# Side-chain swaps in an antibody Fv against an ABM domain protein

The target is an ABM domain-containing protein from Pseudomonadota, and the sequence used may be one domain of it. The modelled site consists mainly of helices and neighbouring loops, with a small contribution from a strand.

Target sequence: MLLLLAQLQAKTAARGEVKTILERLVASTQDEAGNIFYAVHQQQDQPDNFMVYELYRDQAACDVHLQSEPVTAALQGMEALLENPPVITFCDTLAHTSMKA

Starting Fv: VH: EVQLVQSGAEVKKPGASVKVSCKASGYTFTDYLLHWVRQAPGQGLEWIGGISAFEGKTFYRRKFQGRVTMTADTSTSTVYMELSSLRSEDTAVYYCARLPTYTNPEEAYWGQGTLVTVSS VL: DVQVTQSPSSLSASVGDRVTITCRSSQSIDWYLRKLLLSWYLHKPGKAPQLLIYEDSNRASGVPDRFSGSGSGTDFTLTISSLQPEDFATYYCQQYSLVRRTFGQGTKVEIK

A model of the two together, with the target as the first chain:
Amino acid sequence: MLLLLAQLQAKTAARGEVKTILERLVASTQDEAGNIFYAVHQQQDQPDNFMVYELYRDQAACDVHLQSEPVTAALQGMEALLENPPVITFCDTLAHTSMKA
Amino acid sequence: EVQLVQSGAEVKKPGASVKVSCKASGYTFTDYLLHWVRQAPGQGLEWIGGISAFEGKTFYRRKFQGRVTMTADTSTSTVYMELSSLRSEDTAVYYCARLPTYTNPEEAYWGQGTLVTVSS
Amino acid sequence: DVQVTQSPSSLSASVGDRVTITCRSSQSIDWYLRKLLLSWYLHKPGKAPQLLIYEDSNRASGVPDRFSGSGSGTDFTLTISSLQPEDFATYYCQQYSLVRRTFGQGTKVEIK
């Protein structure tokens, strides 16, 4: 399993638009066979900051996600909305719990 | 040890199709995309496209859209590239490759190449 | 599509010469990924391409110290500090995105 952790800092005036774009990516990512989990988080004490927690089956699944039209359109649309380029970190997953209802 | 082993040389007439195979071993076949790259005589390397074996998702260079089809068979760890409506300029050595990625930028593995000759 | 242009298309050099090859991409490679996604390959007739440099400036395993890469934004350079007999070959830069790949048209390094 491969983790992609993305950290985004929205411009304050664009915070709502960034939130909306990221929430739409959750919906489009739901259809990806190679995505295991995808969650968008907003930092509680700094609400301009978003974190996207993305688990993929493998490298190929992550590459397919990042090259997909919903993602490429979102990144293109967000260039003017963010203070800086996203901070993207890739990790190998070493261990995890089972998800229970 | 990662290995990519391709099918043998082919001679085709204009208008025909060719299907080249690439069998992968030494890694988990579905973990990485496989790419196809060709080199025509006297020309440079040209990326044709790539395939995700698990999802069956394909990405083609615009120039080849409509003439190329890539498929994968996970039971045999084999990728296929089919190029249709062949012309003399499609004469080339065709390589399958696992190319550098954002997280594995230091790794590249190439098949031995398959010569496809298109002549009347 | 991203375009990648190499210069020169060919050059003649002698053993021991310093050789410089340049590569220009039509788009910045590092906007949202913050990395230079450019590789350099060596290719000889009858052999598969060999990775020399990854991420703009890192030598691949087994690649001699005489090979070095550098670059920023859209402009990249491969340098061979002292050309050896085995270095006469064609060199390609390759810009890569997440899935898509673009090769430069190649630079043929010939013996003078």

Binder residues carry the prefix VH or VL and are numbered sequentially along each chain; residues without a prefix belong to the target. All structures are computed, and every statement about binding is a prediction from a modelled interface, not a measurement. Each candidate is made from and compared with the reference, the best design so far.

1. VH E55W replaces a CDR-H2 glutamate that rests against G34. Predicted binding shows a large loss relative to the starting reference. The complex cannot be modelled reliably, so the new contacts are unknown, but an indole may be too bulky beside this target loop.

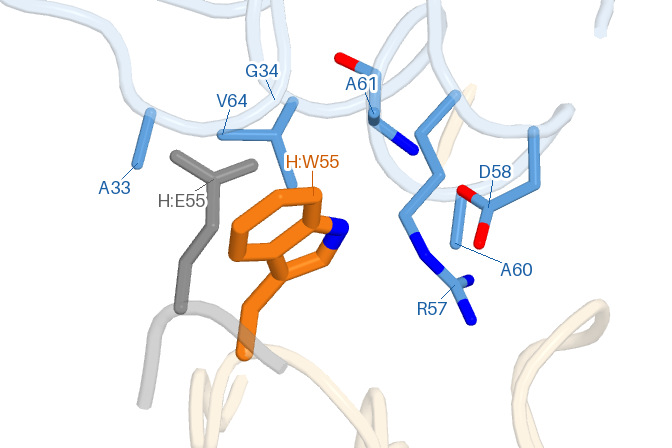
VH E55W, with the old side chain gray, the new one orange and target residues, including A33, G34 and R57, blue. Only one of the repeated predictions is pictured each time, with dashes for its possible hydrogen bonds; the description keeps to bonds found in a majority of the models.

2. VH F54S removes a CDR-H2 ring that lies against A33 and R57. The computed call is that binding is sharply down. No dependable pose emerges; serine is probably too short to cover the surface that phenylalanine reaches.

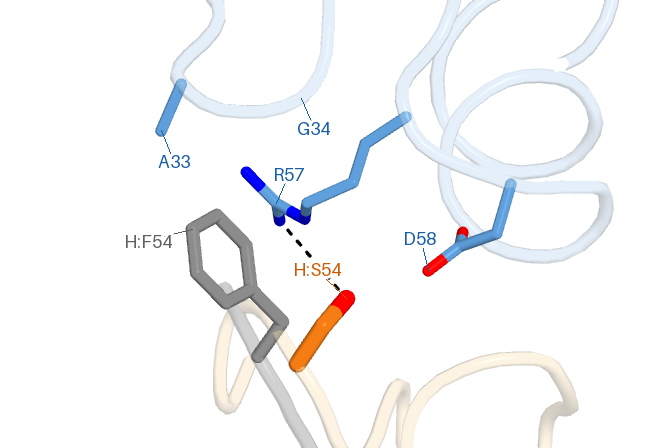
VH F54S with target A33, G34, R57 and D58.

3. VH Y102R changes a CDR-H3 tyrosine in contact with F90. Predicted engagement strengthens, and this candidate becomes the reference. The arginine has no stable target contact, while the VL R100 backbone gains a hydrogen bond to Q67 and VL V99 loses its packing there. The benefit may come from a shift in how the Fv sits, since local contacts do not explain it.

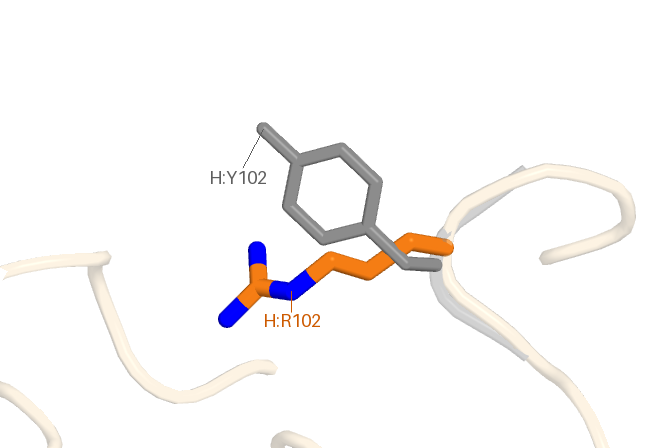
VH Y102R, with the old binder laid onto the new pose and no target residue near enough to draw.

4. VL K35Y alters a CDR-L1 lysine with no lasting target contact. Modelled binding is on a par with the reference, which is kept. The tyrosine also stays clear of the target. Packing appears elsewhere, between VH R102 and F90, VL W31 and M78, and VL V99 and Q67, without evident benefit.

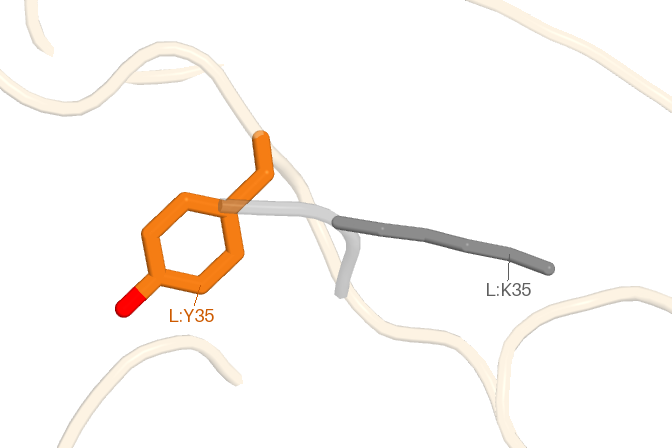
VL K35Y, with no target residue near enough to draw.

5. VL V99K replaces a CDR-L3 valine that sits against D63 and V64 and hydrogen-bonds to Q67 through its backbone. The prediction is that binding is far down. No reliable pose is found. Although D63 offers an opposite charge, a long, charged lysine probably fits poorly where a compact nonpolar group lies against the helix.

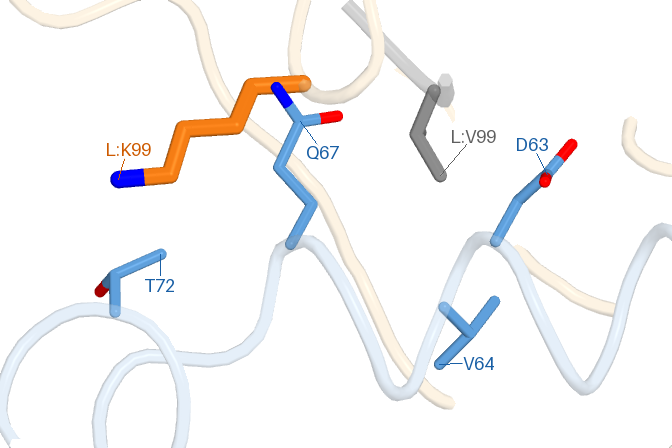
VL V99K laid onto the earlier pose, with target D63, V64, Q67 and T72.

6. VL R34G removes a CDR-L1 side chain that touches F90 in the reference. Predicted engagement persists about unchanged, and the swap is not kept. Glycine makes no steady contact; VH L33 also loses its packing with V64, and VH E55 its hydrogen bond to the A33 backbone. The arginine's contact appears dispensable.

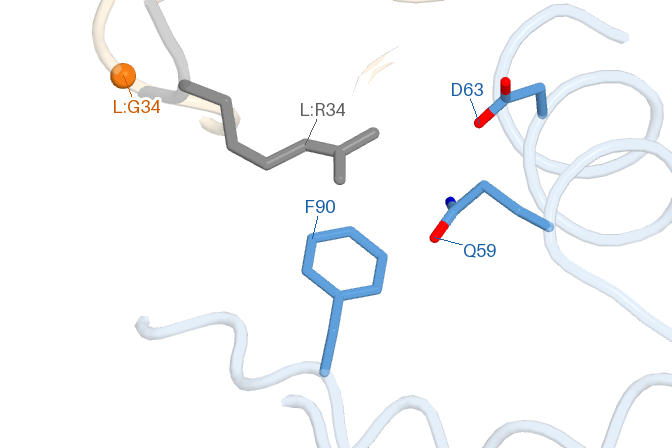
VL R34G with target Q59, D63 and F90.

7. VH S52Y enlarges a CDR-H2 serine that only grazes V64. The predicted result is a gain in binding, making VH S52Y/Y102R the reference. The tyrosine hydrogen-bonds to D58 and packs against D58, A60, A61 and V64. Nearby, VH E55 gains packing with E32 while losing its G34 packing and its bond to the A33 backbone. The ring likely fills space over the small nonpolar side chains of the helix, with its hydroxyl suited to the aspartate.

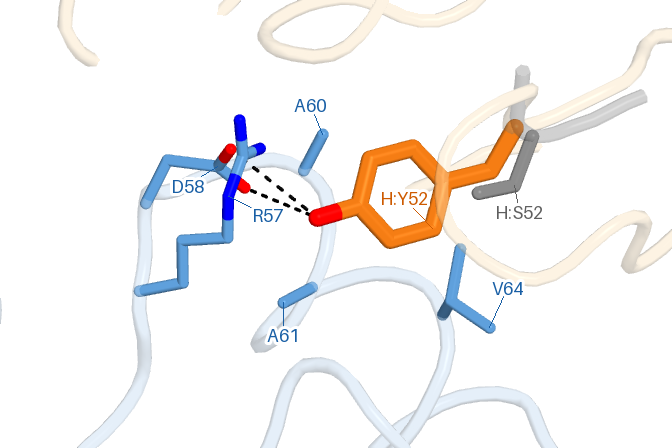
VH S52Y with target R57, D58, A60, A61 and V64.

8. VH Y52D exchanges that tyrosine, which spans D58, A60, A61 and V64, for aspartate. The computed call is that binding is steeply down. Only the V64 contact survives at this position, and VH E55 shifts from E32 and G34 back to the A33 backbone. Lost packing and the lost bond to D58 are likely causes, perhaps compounded by placing an acid near that aspartate.

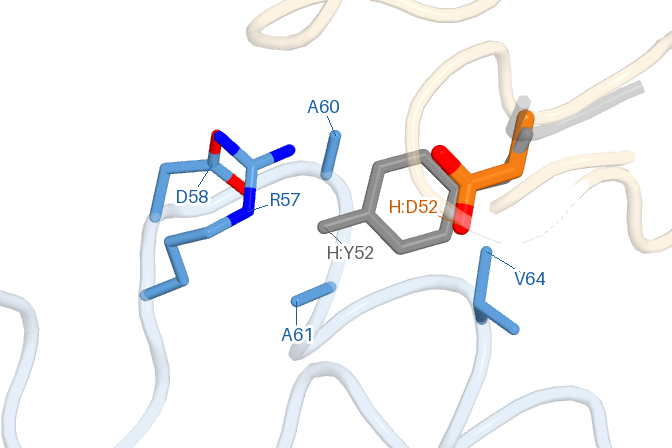
VH Y52D with target R57, D58, A60, A61 and V64.

9. VL L33I changes the branching of a CDR-L1 leucine that has no consistent target contact. Expected engagement stays much the same, and the reference stands. Isoleucine just brushes P86, apparently too lightly to matter.

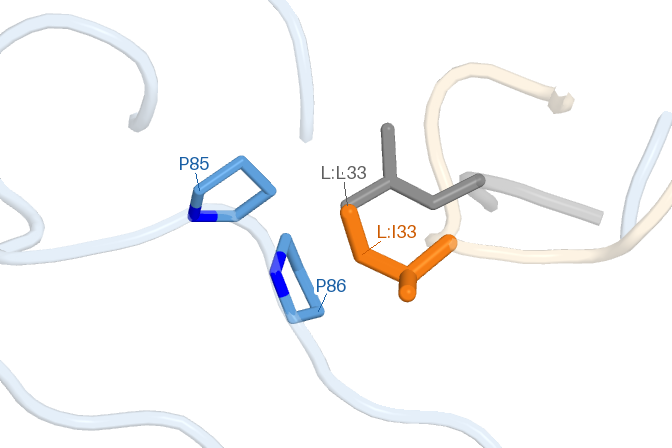
VL L33I with target P85 and P86.

10. VL K35Y recurs, now in the presence of VH Y52, with the lysine still making no steady contact. Predicted binding is level with the reference, and the swap is set aside. Tyrosine again finds no partner, suggesting that this position lies outside the working interface.

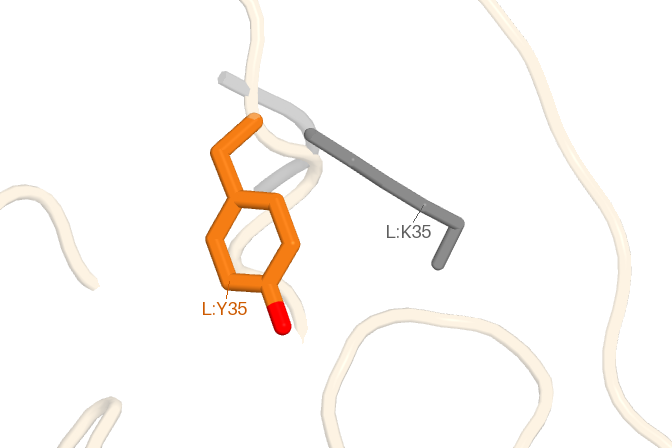
VL K35Y, with no target residue close enough to be shown.

11. VH D31S replaces a CDR-H1 aspartate that forms a salt bridge with R57 but sits near the like charge of D58. Binding is predicted to be flat, so the aspartate stays. Serine only skims R57, D58 and A60. Removing an attraction and a repulsion together may roughly cancel.

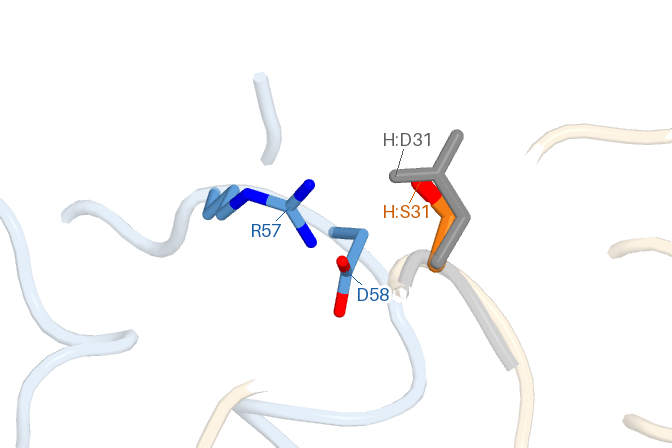
VH D31S with target R57 and D58.

12. VL L98G removes a CDR-L3 side chain nestled against D63, L66 and Q67. Modelled engagement weakens. Glycine retains only faint contact with D63 and Q67, and VL R100 stops packing against Q67. The leucine probably supplies useful nonpolar coverage of the helix and may help position the loop.

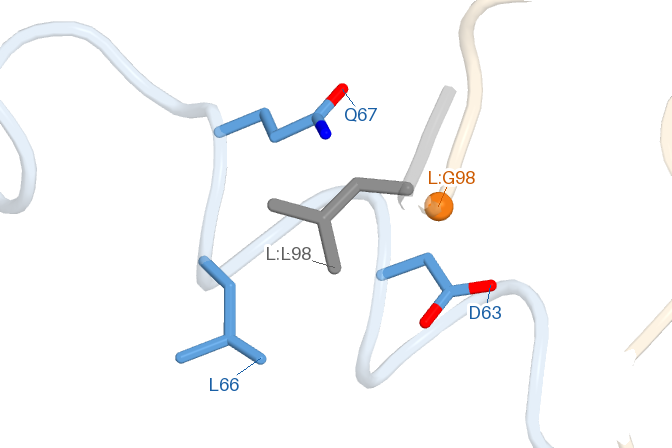
VL L98G with target D63, L66 and Q67.

13. VL L98F puts a ring in place of the same leucine, beside D63, L66 and Q67. The predicted result is parity with the reference, which keeps leucine. Phenylalanine lies against D63 and L66, while hydrogen bonds form from VH T103 to Q59 and from VL S97 to Q67. Another large hydrophobic group seems able to do the same job.

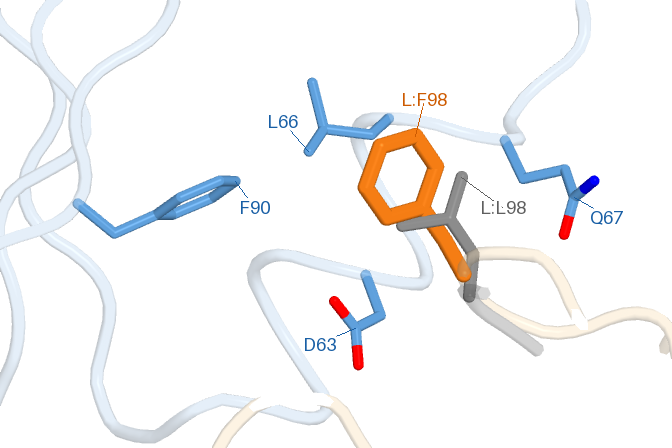
VL L98F with target D63, L66, Q67 and F90.

14. VL R100S shortens a CDR-L3 arginine that packs against Q67 and hydrogen-bonds to it through the backbone. The computed call is that binding is down. Serine preserves the backbone bond but not the packing, which suggests that the long side chain makes its own contribution.

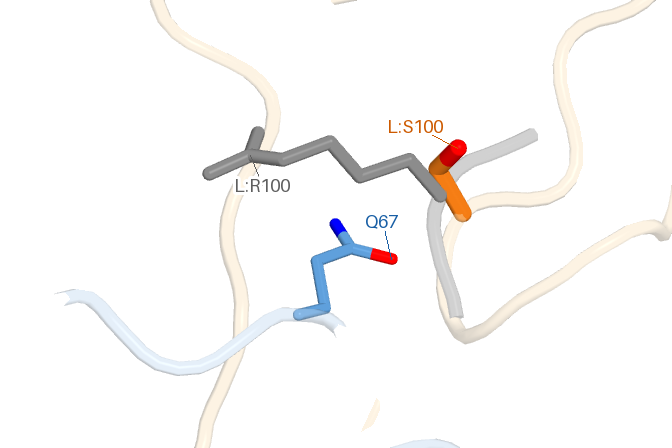
VL R100S with target Q67.

15. VL L98T substitutes threonine for the leucine covering D63, L66 and Q67. Predicted engagement falls greatly. Threonine makes only glancing contact with Q67 and T72. VL V99 loses its V64 packing and its backbone bond to Q67, and VH Y52 loses its D58 packing. A short side chain branched next to the backbone may unseat the loop and disturb the wider interface.

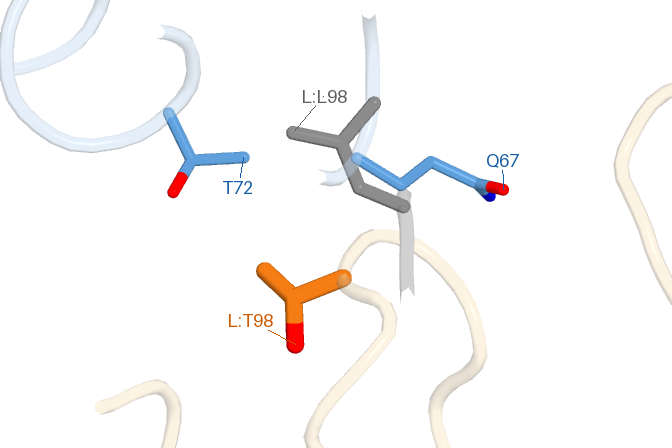
VL L98T, with the old binder laid onto the new pose, and target Q67 and T72.

16. VH F54R replaces the phenylalanine that now covers A33, G34 and R57. Modelled binding roughly matches the reference, and the swap is not carried forward. Arginine keeps the A33 and R57 packing and forms a salt bridge with D58, but comes near the positive charge of R57. That target residue also loses its bond to the VH T30 backbone and its salt bridge with VH D31. Set beside the serine result, this suggests that reach matters more here than aromaticity.

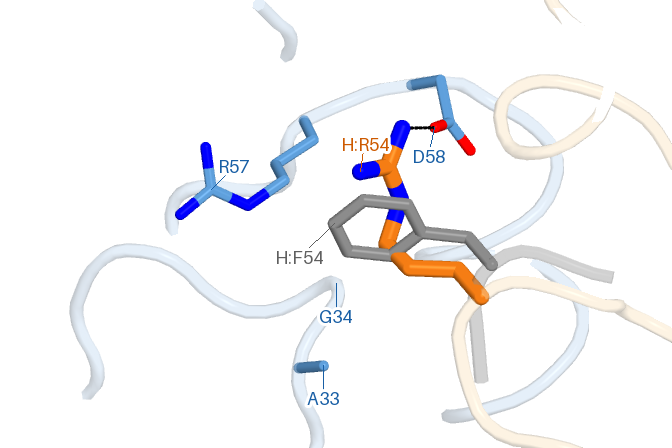
VH F54R with target A33, G34, R57 and D58.

17. VH E55H changes a glutamate that touches E32 and A33 and hydrogen-bonds to the G34 backbone, while sharing the charge of nearby E32. Binding is predicted to be down. Histidine keeps only the A33 contact. As with tryptophan, a ring seems to suit this loop less well than a flexible hydrogen-bond acceptor, even with the charge conflict removed.

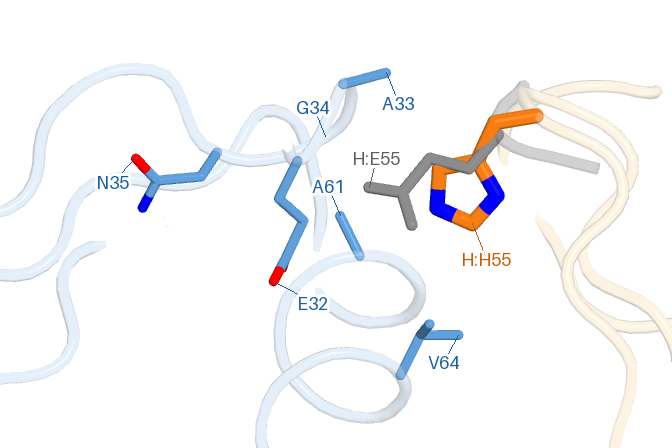
VH E55H with target residues including E32, A33, G34 and N35.

18. VL L98V places a smaller hydrophobic residue where leucine meets D63, L66 and Q67. Computed engagement drops sharply. Valine lies against T72 instead, and the backbones of VL Y96 and VL V99 form new hydrogen bonds with Q67. Packing is lost between VH L33 and A60 and between VH Y52 and D58. Since valine and threonine both fare worse than glycine, their shared beta branching is a likelier cause than polarity or small size alone.

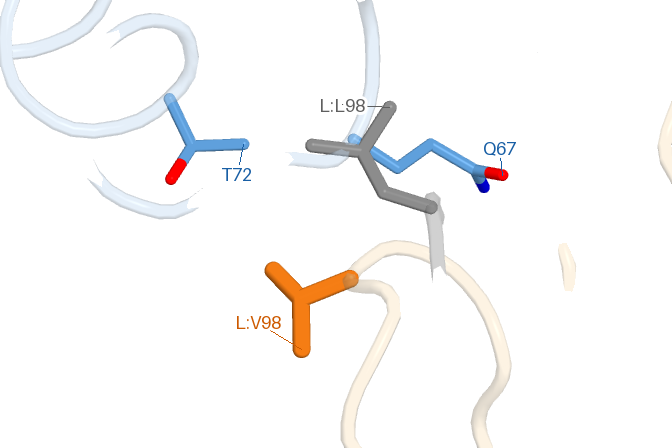
VL L98V, with the old binder laid onto the new pose, and target Q67 and T72.

The best design is candidate 7, carrying VH S52Y/Y102R. Its predicted binding is far better than that of the starting Fv, and its interface is modelled with confidence.

Final Fv: VH: EVQLVQSGAEVKKPGASVKVSCKASGYTFTDYLLHWVRQAPGQGLEWIGGIYAFEGKTFYRRKFQGRVTMTADTSTSTVYMELSSLRSEDTAVYYCARLPTRTNPEEAYWGQGTLVTVSS VL: DVQVTQSPSSLSASVGDRVTITCRSSQSIDWYLRKLLLSWYLHKPGKAPQLLIYEDSNRASGVPDRFSGSGSGTDFTLTISSLQPEDFATYYCQQYSLVRRTFGQGTKVEIK

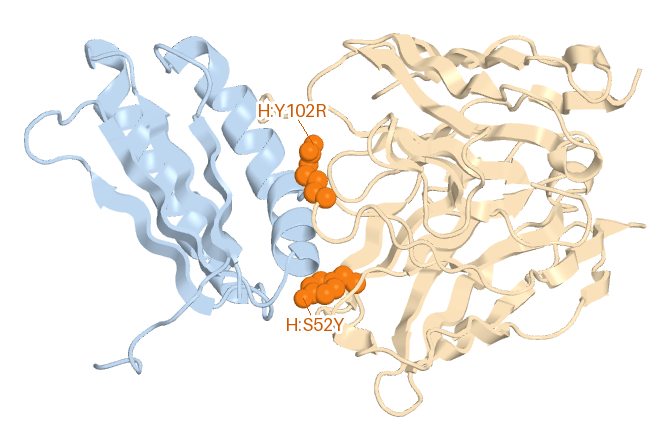
The final complex, with the target pale blue, the binder pale orange and the side chains that differ from the start as orange spheres.

The predictions favor a binder that covers the target from R57 to Q67 and the adjoining E32 to G34 loop, chiefly through CDR-H2 and CDR-L3. In CDR-H2 they favor tyrosine at VH 52 to span the helix surface and bond to D58, a large side chain such as phenylalanine or arginine at VH 54, and glutamate at VH 55 to meet the loop backbone. In CDR-L3 they favor leucine or phenylalanine at VL 98, compact valine at VL 99 and arginine at VL 100, with the backbone bonded to Q67. Arginine is also preferred to tyrosine at VH 102, although no direct contact accounts for this.

The swaps at VH 31 and VL 33 to 35 make little predicted difference. The models disfavor serine or aspartate at VH 52, serine at VH 54, the rings tried at VH 55, glycine and especially threonine or valine at VL 98, lysine at VL 99, and serine at VL 100.